# Fitting an antibody to a ParE-like toxin

How can a binder cover a protein's nonpolar side chains while also accommodating the charges and backbone groups among them? That is the problem posed by this site on a ParE-like toxin domain protein from a type II bacterial toxin-antitoxin system. Its strands and helices mix leucine, valine and phenylalanine with lysine, arginine and aspartate.

Target sequence: MRLLVTPTFARAVKKLHPRQKVELDEAVRIIAQDPGIGEAKVGDLAGVQVYKLRMANQLCLVAYRVMDADTVKLLMVGPHENFYRDLKRAES

Starting antibody Fv: VH: QVQLVQSGAEVKKPGSSVKVSCKASGYDDDFFEISWVRQAPGQGLEWIGGILVLFGVTNYNAKFQGRVTITVDKSTTTAYMELSSLRSEDTAVYFCARSDVTDEYLGFTVWGQGTTVTVSS VL: DIQMTQSPSSLSASVGDRVTITCKASQSISSYLAWYQQKPGKAPKFLIYAASNLASGVPDRFSGSGSGTDFTLTISSLQPEDFATYFCQQSRSKTYTFGQGTKLEIK

This is the structural model for those sequences.
């Protein structure tokens, strides 16, 4: 699986504590093995998938796009609160 | 200032395996892919596969699937490419190359010096 | 896989000449195309990405153009250090593929 990331995603990852990075690594491996696992979004976020996880016991989301059968682009990661608002702004 | 330094030349017999290393230095994050590209004598460039250092996620050329294993040691920032069941047509210079995964128009911005692998009986 | 075909395979030119090398993809790759320069016994050197953007430190006599299937590398005024083999490469698909190369020789 080819993985691409956005600058937004990269900046968010750089701020994570080591324990959170381990939890994110597992989520990314799951997404890479089964890109259809996320919840497909509609409307303004059509084409975006969202995967739920806990990082440091906080509900967080990973947003991504399936670009083709063999390519996934990781868009954003962060707490559930305000996530979709911030995602819509980043993807506009 | 980013540099990729590869291991030395290898001479191998058919049916054996080779493992080439690529040590990356002069960077400040793990948001890059290390790819392996080979060049047989008098021929062009062929991409073998790569690994995204941050997540350890691999991407292989289907031609090499089942014969190649790409790994990374994050503590030394060293990528490895192991090619098994070697044949004479695997004789080539093997390059490692870096790309930034945050740029959608990926290019191999930095290359290692190359490792000559010779397969002969 | 996406096949990349370069033209010409080899080219003789003089210092100061304008040189054009073409690259054709077997299907649309949008602008996911890079160019590299390779001298004998050396690794490829990154020249151009996204079809038209010069890599850092590349002289402005180099330029790239095109989108879709047809791409061009141009050297506006050939210098002695420009004699090399040039490769195009697509990154549109999972499997990266290169053109067969164009050898640029001194006349």
């Amino acid at each position: 699986m080819r993985l691409l990331v956005t600058p937004t995603f990269a900046r968010a990852v750089k701020k994570l504590h080591p324990r959170q990075k381990v939890e994110l690594d597992e989520a990314v491996r799951i997404i890479a093995q089964d890109p259809g696992i996320g919840e497909a979004k509609v409307g303004d976020l059509a084409g975006v998938q969202v995967y739920k996880l806990r990082m440091a016991n906080q509900l967080c989301l990973v947003a991504y796009r399936v670009m083709d059968a063999d390519t996934v682009k990781l868009l954003m990661v962060g707490p559930h609160e305000n996530f979709y608002r911030d995602l819509k702004r980043a993807e506009s | 200032q980013v540099q990729l330094v590869q291991s030395g030349a290898e001479v191998k017999k058919p049916g054996s395996s080779v493992k080439v290393s690529c040590k990356a230095s002069g960077y400040d994050d793990d948001f890059f892919e290390i790819s392996w590209v080979r060049q047989a004598p008098g021929q062009g460039l062929e991409w073998i596969g790569g690994i995204l250092v941050l997540f350890g996620v691999t991407n292989y050329n289907a031609k090499f699937q089942g014969r190649v294993t790409i790994t990374v040691d994050k503590s030394t920032t060293t990528a490895y490419m192991e090619l098994s069941s070697l044949r004479s047509e695997d004789t080539a210079v093997y390059f490692c190359a870096r790309s930034d995964v945050t740029d959608e128009y990926l290019g191999f911005t930095v290359w290692g010096q190359g490792t000559t692998v010779t397969v002969s009986s | 896989d996406i096949q990349m075909t370069q033209s010409p395979s080899s080219l003789s030119a003089s210092v100061g000449d304008r040189v054009t090398i073409t690259c054709k993809a077997s299907q649309s790759i949008s602008s996911y195309l890079a160019w590299y320069q390779q001298k004998p016994g050396k690794a490829p050197k990154f020249l151009i990405y996204a079809a038209s953007n010069l890599a850092s430190g590349v002289p402005d006599r180099f330029s790239g153009s095109g989108s879709g299937t047809d791409f061009t590398l141009t050297i506006s005024s050939l210098q002695p250090e420009d004699f090399a083999t040039y490769f195009c490469q697509q990154s549109r698909s999972k499997t990266y593929t290169f053109g067969q190369g164009t050898k640029l020789e001194i006349k």

All structures here are computed, and every outcome comes from comparing predictions rather than measurements. Numbering runs sequentially along each chain, not by an antibody convention.

At the start, heavy-chain F31 lies against target V5, A10, V13 and K14, and heavy-chain F55 against target F9, L24, D25 and V28. The third heavy-chain loop meets the strand around target V5, while the third light-chain loop gathers around target R2.

## Heavy-chain L52A, T58P and V101L

After these edits, does the antibody bind more or less avidly than the starting design? More avidly, the prediction suggests, and all three are carried forward.

Heavy-chain A52 only grazes target L3, which leucine had rested against. Heavy-chain P58 and L101 preserve backbone hydrogen bonds to target M1 and V5, respectively. Heavy-chain F55 trades target L24 for L3 and L74, and its backbone bonds to target R29. A smaller neighbour may let this ring settle better, though no edit is tested alone.

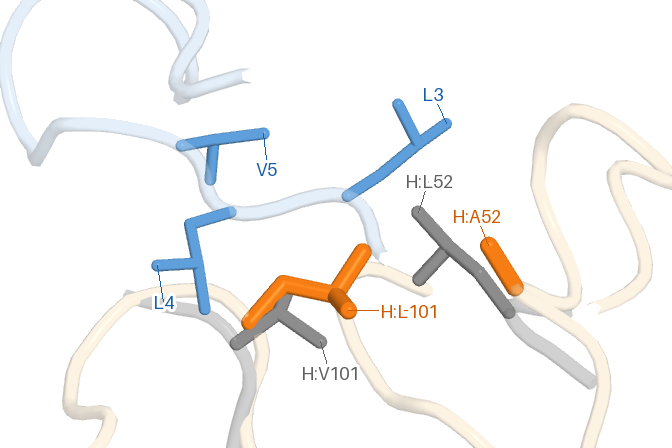
Heavy-chain V101L and L52A beside target L3, L4 and V5, with old side chains gray, new ones orange and target residues blue. Here and below, any dashes link polar atoms that lie close in one sampled model; only those that persist from model to model count as bonds in the text.

## Heavy-chain F55L and N59T, light-chain R92P

What do these edits do to affinity? They sharply reduce predicted affinity relative to the best design so far.

The antibody shifts. Heavy-chain L55 keeps target L3 but exchanges F9, D25, V28 and L74 for M1 and A32. Heavy-chain T59 loses target M1 and R2, and light-chain P92 loses a backbone hydrogen bond to R2. Leucine may fill the ring's space poorly, but any of these losses could matter.

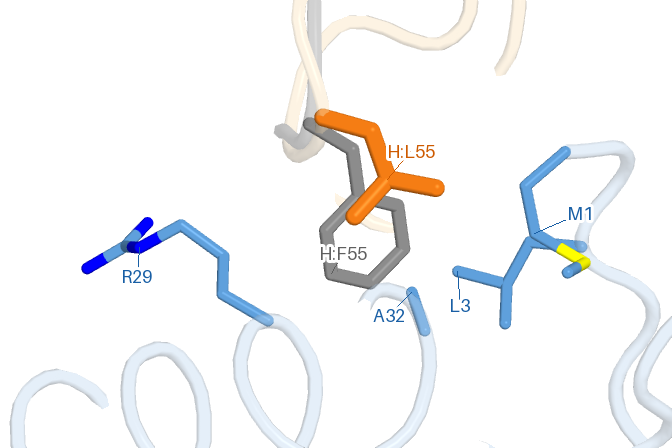
Heavy-chain F55L near target M1, L3, R29 and A32, with the old binder laid onto the new pose.

## Heavy-chain V57F, light-chain R92W

Is this variant an upgrade over the best design so far? No, it is a predicted downgrade.

Heavy-chain F57 keeps target L3 and A32 and reaches M1 instead of R29. Nearby, the backbone hydrogen bonds from heavy-chain F55 to target R29 and from heavy-chain P58 to target M1 disappear. Light-chain W92 retains its backbone bond to target R2, so crowding in the heavy-chain loop seems the likelier cause.

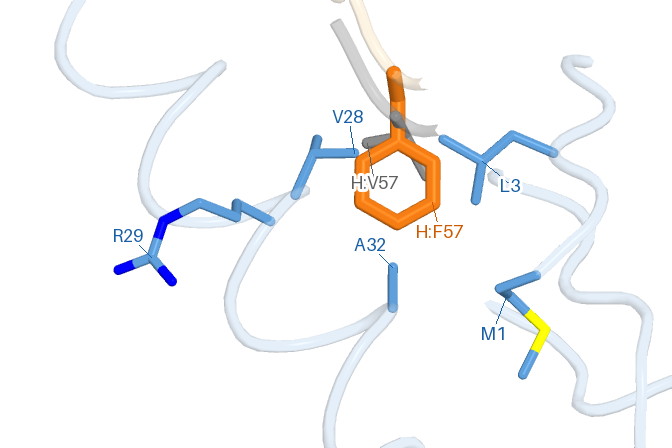
Heavy-chain V57F among target M1, L3, V28, R29 and A32.

## Heavy-chain F31Y, light-chain R92Y

What are these edits likely to do to binding? They are predicted to diminish it greatly.

Heavy-chain Y31 hydrogen-bonds to the backbone of target A10 and K14 but no longer nestles against V5 or K14. Heavy-chain D29 also loses its salt bridge to target K14, while light-chain Y92 keeps the backbone bond to target R2. Satisfying the new hydroxyl at heavy-chain position 31 may pull the ring out of its nonpolar seat.

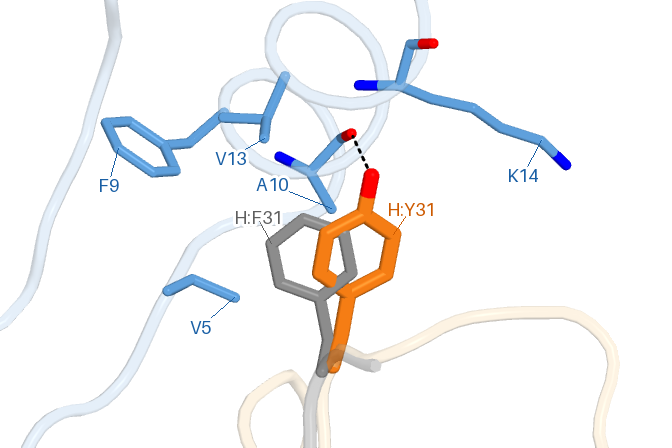
Heavy-chain F31Y with target V5, F9, A10, V13 and K14.

## Heavy-chain V57F, light-chain R92Y

Would the antibody bind better or worse with this pairing? Worse, according to the prediction.

Heavy-chain F57 again trades target R29 for M1, and the same two neighbouring hydrogen bonds vanish. Light-chain Y92 still bonds to target R2. A similar result with two different light-chain edits points toward heavy-chain V57F, although both variants also remove the light-chain arginine.

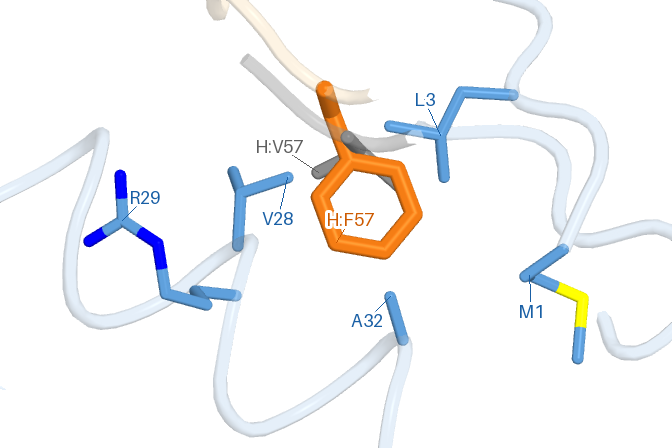
Heavy-chain V57F beside target M1, L3, V28, R29 and A32.

## Heavy-chain G56A, light-chain K94L

Do these edits make the antibody a weaker binder? No, a stronger one as modelled, and both are carried forward.

Light-chain L94 touches target R2 and D70, as lysine did, but puts no positive charge beside the arginine. Heavy-chain position 56 makes no lasting target contact before or after, though alanine may stiffen the loop. Either could help. The contacts do not explain the gain, especially as backbone bonds to target R2 and R29 are lost.

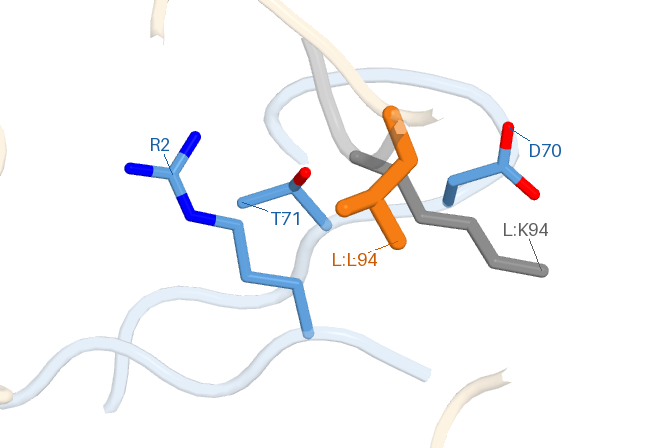
Light-chain K94L near target R2, D70 and T71.

## Heavy-chain A52I and E104F

After these edits, is binding more or less avid? Far less avid, by prediction.

In the best design so far, heavy-chain A52 rests against target L3 and heavy-chain E104 against target L4. The variant cannot be placed reliably, so its contacts are unknown. Too much bulk against this strand is only a possibility.

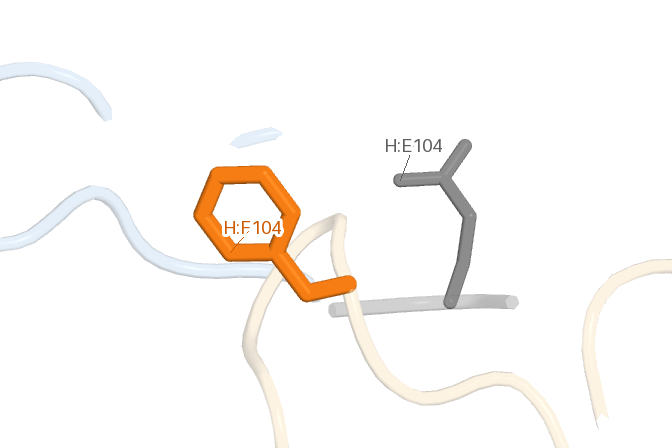
Heavy-chain E104F, with the old binder laid onto the new pose and no target residue near enough to draw.

## Heavy-chain F31W, light-chain Y96W

What do two tryptophans do to affinity? They lower the computed affinity a great deal.

Heavy-chain W31 retains target A10 but loses V13 and K14. Light-chain W96 stays against target R2 without tyrosine's hydrogen bond, and heavy-chain P58 and N59 let go of target M1. The larger rings seem to fit less well, but their effects cannot be separated.

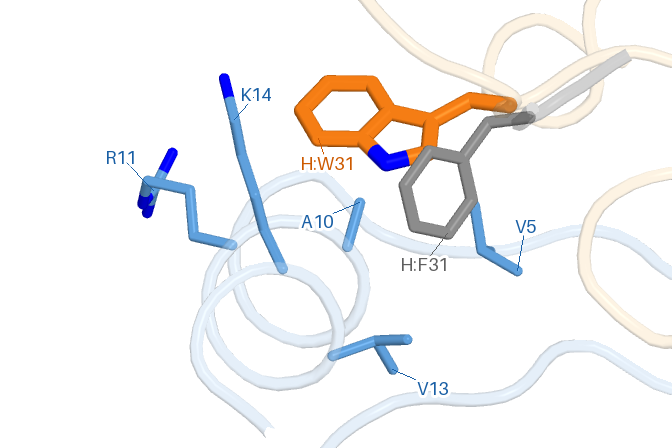
Heavy-chain F31W with target V5, A10, R11, V13 and K14.

## Light-chain R92H and Y96F

Is this pair an upgrade for binding? No, it is a predicted sideways move, and neither edit is kept.

Light-chain H92 only brushes target R2, like the arginine before it. Light-chain F96 stays against R2 but cannot make tyrosine's hydrogen bond, and light-chain S91 loses its backbone bond there too. Those bonds appear dispensable in this setting.

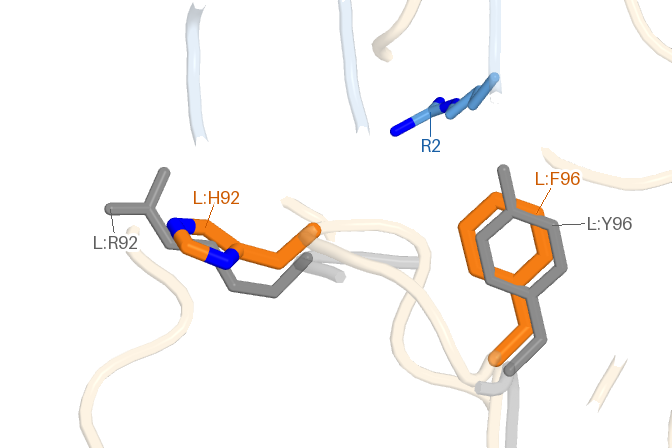
Light-chain Y96F and R92H around target R2.

## Light-chain R92K and L94Y

What is this variant likely to do to binding? A large decline is expected.

Light-chain position 92 remains marginal to target R2. Light-chain Y94 keeps R2 but loses target D70, which both lysine and leucine reached. A ring may be the wrong shape here, though such modest contact changes hardly explain the size of the drop.

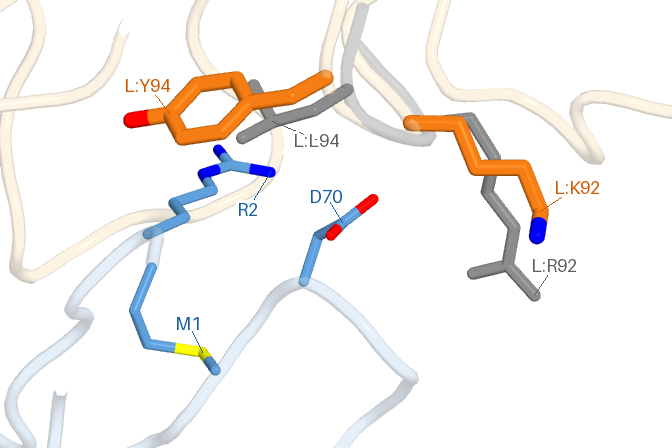
Light-chain L94Y and R92K near target M1, R2 and D70.

## Heavy-chain L54Y, light-chain S91G

Would binding be better or worse after these edits? Neither: it is predicted to be similar, so the best design so far stands.

Heavy-chain Y54 touches target V13 where leucine touched K21, and heavy-chain D29 loses packing against target K14. These changes may offset each other. Light-chain G91 keeps the bond to target R2, which uses the backbone and needs no side chain.

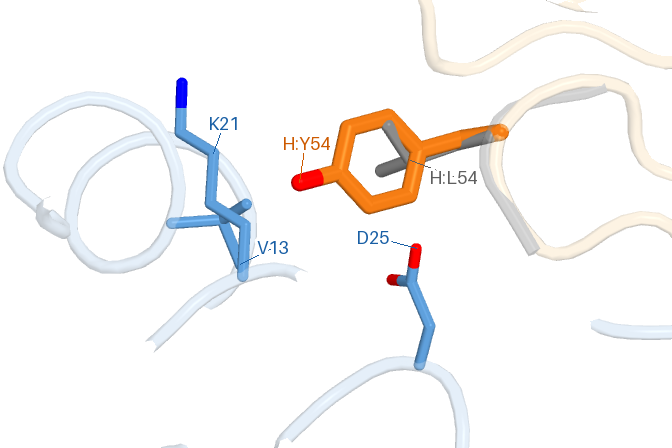
Heavy-chain L54Y with target V13, K21 and D25.

## Heavy-chain F55R, V57F and P58W

Do these edits make a weaker binder? Yes, a much weaker one in the prediction.

Heavy-chain R55 forms a salt bridge with target D25 and keeps V28, but abandons L3, F9 and L74. Heavy-chain F57 spreads over more of the target, while heavy-chain W58 loses the backbone bond to target M1. The new charge pair probably cannot repay the lost nonpolar burial, though all three edits may contribute.

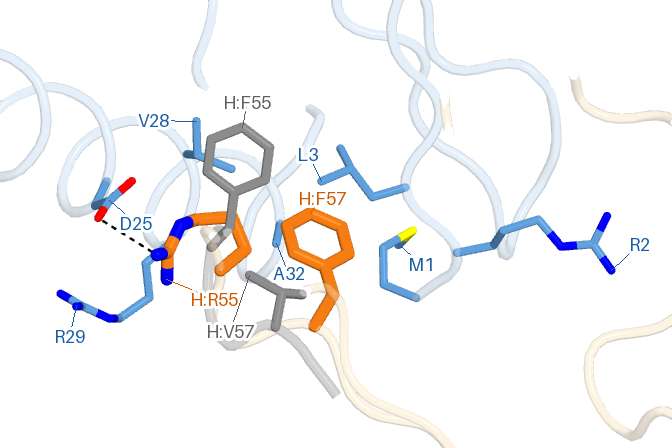
Heavy-chain F55R and V57F among target M1, R2, L3, D25, V28, R29 and A32.

## Heavy-chain L54A and T102L

With these edits, does the antibody bind more or less avidly? More avidly, as computed, and both are carried forward.

Heavy-chain T102 scarcely reached target V5, whereas leucine lies against both V5 and P7. Heavy-chain A54 replaces side-chain contact with target K21 by a backbone hydrogen bond. The longer nonpolar side chain at position 102 plausibly suits the valine and proline surface, but the gain belongs to the pair.

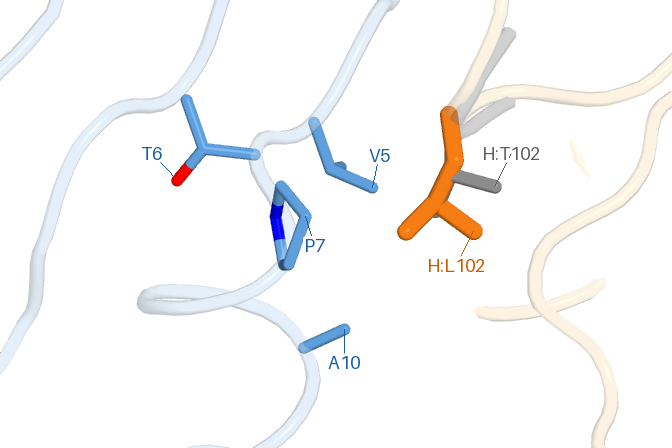
Heavy-chain T102L beside target V5, T6, P7 and A10.

## Heavy-chain F31W and E104R

What does this pair do to affinity? It cuts predicted affinity severely.

Beforehand, heavy-chain F31 contacts target V5, A10, V13 and K14, while heavy-chain E104 touches target L4 and forms a salt bridge with K73. No trustworthy arrangement emerges for the variant. Arginine could repel that lysine, and tryptophan may again fit poorly.

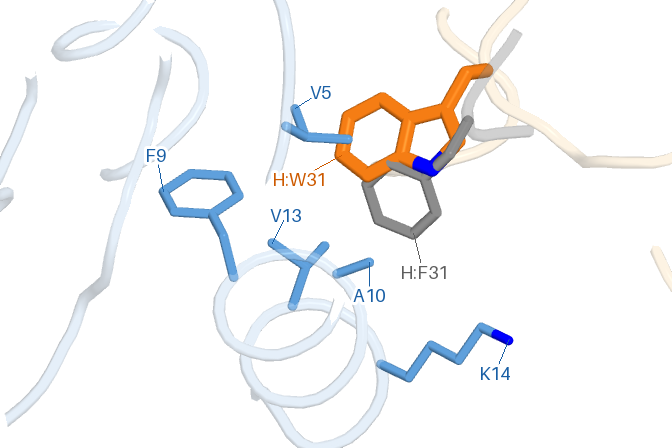
Heavy-chain F31W with target V5, F9, A10, V13 and K14.

## Heavy-chain A54Y and F55E

Is this variant an upgrade over the best design so far? No, it is a steep predicted downgrade.

Before the edits, heavy-chain A54 bonds to target K21, and heavy-chain F55 sits among target L3, V5, F9, V28 and L74. The new placement is too uncertain to interpret. Since tyrosine was tolerated earlier at heavy-chain position 54, suspicion falls on glutamate, whose charge would be costly to bury.

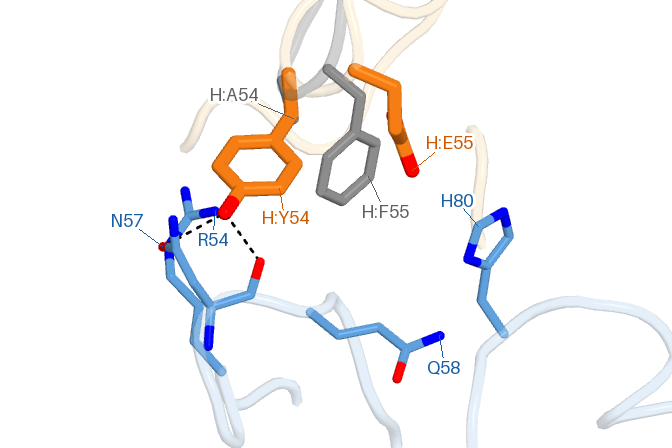
Heavy-chain F55E and A54Y near target R54, N57, Q58 and H80, with the old binder laid onto the new pose.

## Heavy-chain L52A, L54A, G56A, T58P, V101L and T102L, light-chain K94L

The best design overall combines these edits. It is predicted to bind far better than the start, with a confidently modelled interface.

Final sequence: VH: QVQLVQSGAEVKKPGSSVKVSCKASGYDDDFFEISWVRQAPGQGLEWIGGIAVAFAVPNYNAKFQGRVTITVDKSTTTAYMELSSLRSEDTAVYFCARSDLLDEYLGFTVWGQGTTVTVSS VL: DIQMTQSPSSLSASVGDRVTITCKASQSISSYLAWYQQKPGKAPKFLIYAASNLASGVPDRFSGSGSGTDFTLTISSLQPEDFATYFCQQSRSLTYTFGQGTKLEIK

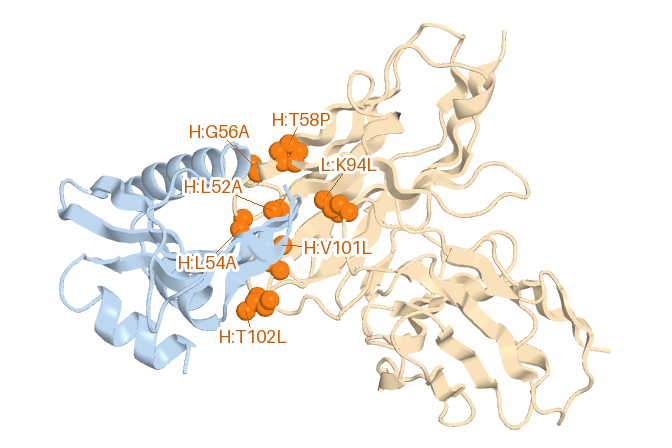
The whole final complex, with the target pale blue, the binder pale orange and side chains that differ from the start as orange spheres.

What does this target want from a binder? The predictions favor phenylalanine at heavy-chain positions 31 and 55, the first against target V5, A10, V13 and K14, the second among target L3, V5, F9, V28 and L74. Around the second ring, they favor compact heavy-chain residues: alanine at 52, 54 and 56, valine at 57 and proline at 58. Heavy-chain L101 supplies a backbone bond to target V5, and heavy-chain L102 covers target V5 and P7.

At the charged margins, the favored design pairs acidic heavy-chain D29 and E104 with target K14 and K73. Beside target R2, it places light-chain L94 and a light-chain tyrosine at 96, where phenylalanine also seems tolerated.

Because the edits come in groups, each preference is an inference. With that caution, the predictions argue against enlarging heavy-chain F31 or V57, replacing heavy-chain F55 with leucine or a charge, giving up the acid at heavy-chain 104, or putting tyrosine at light-chain 94.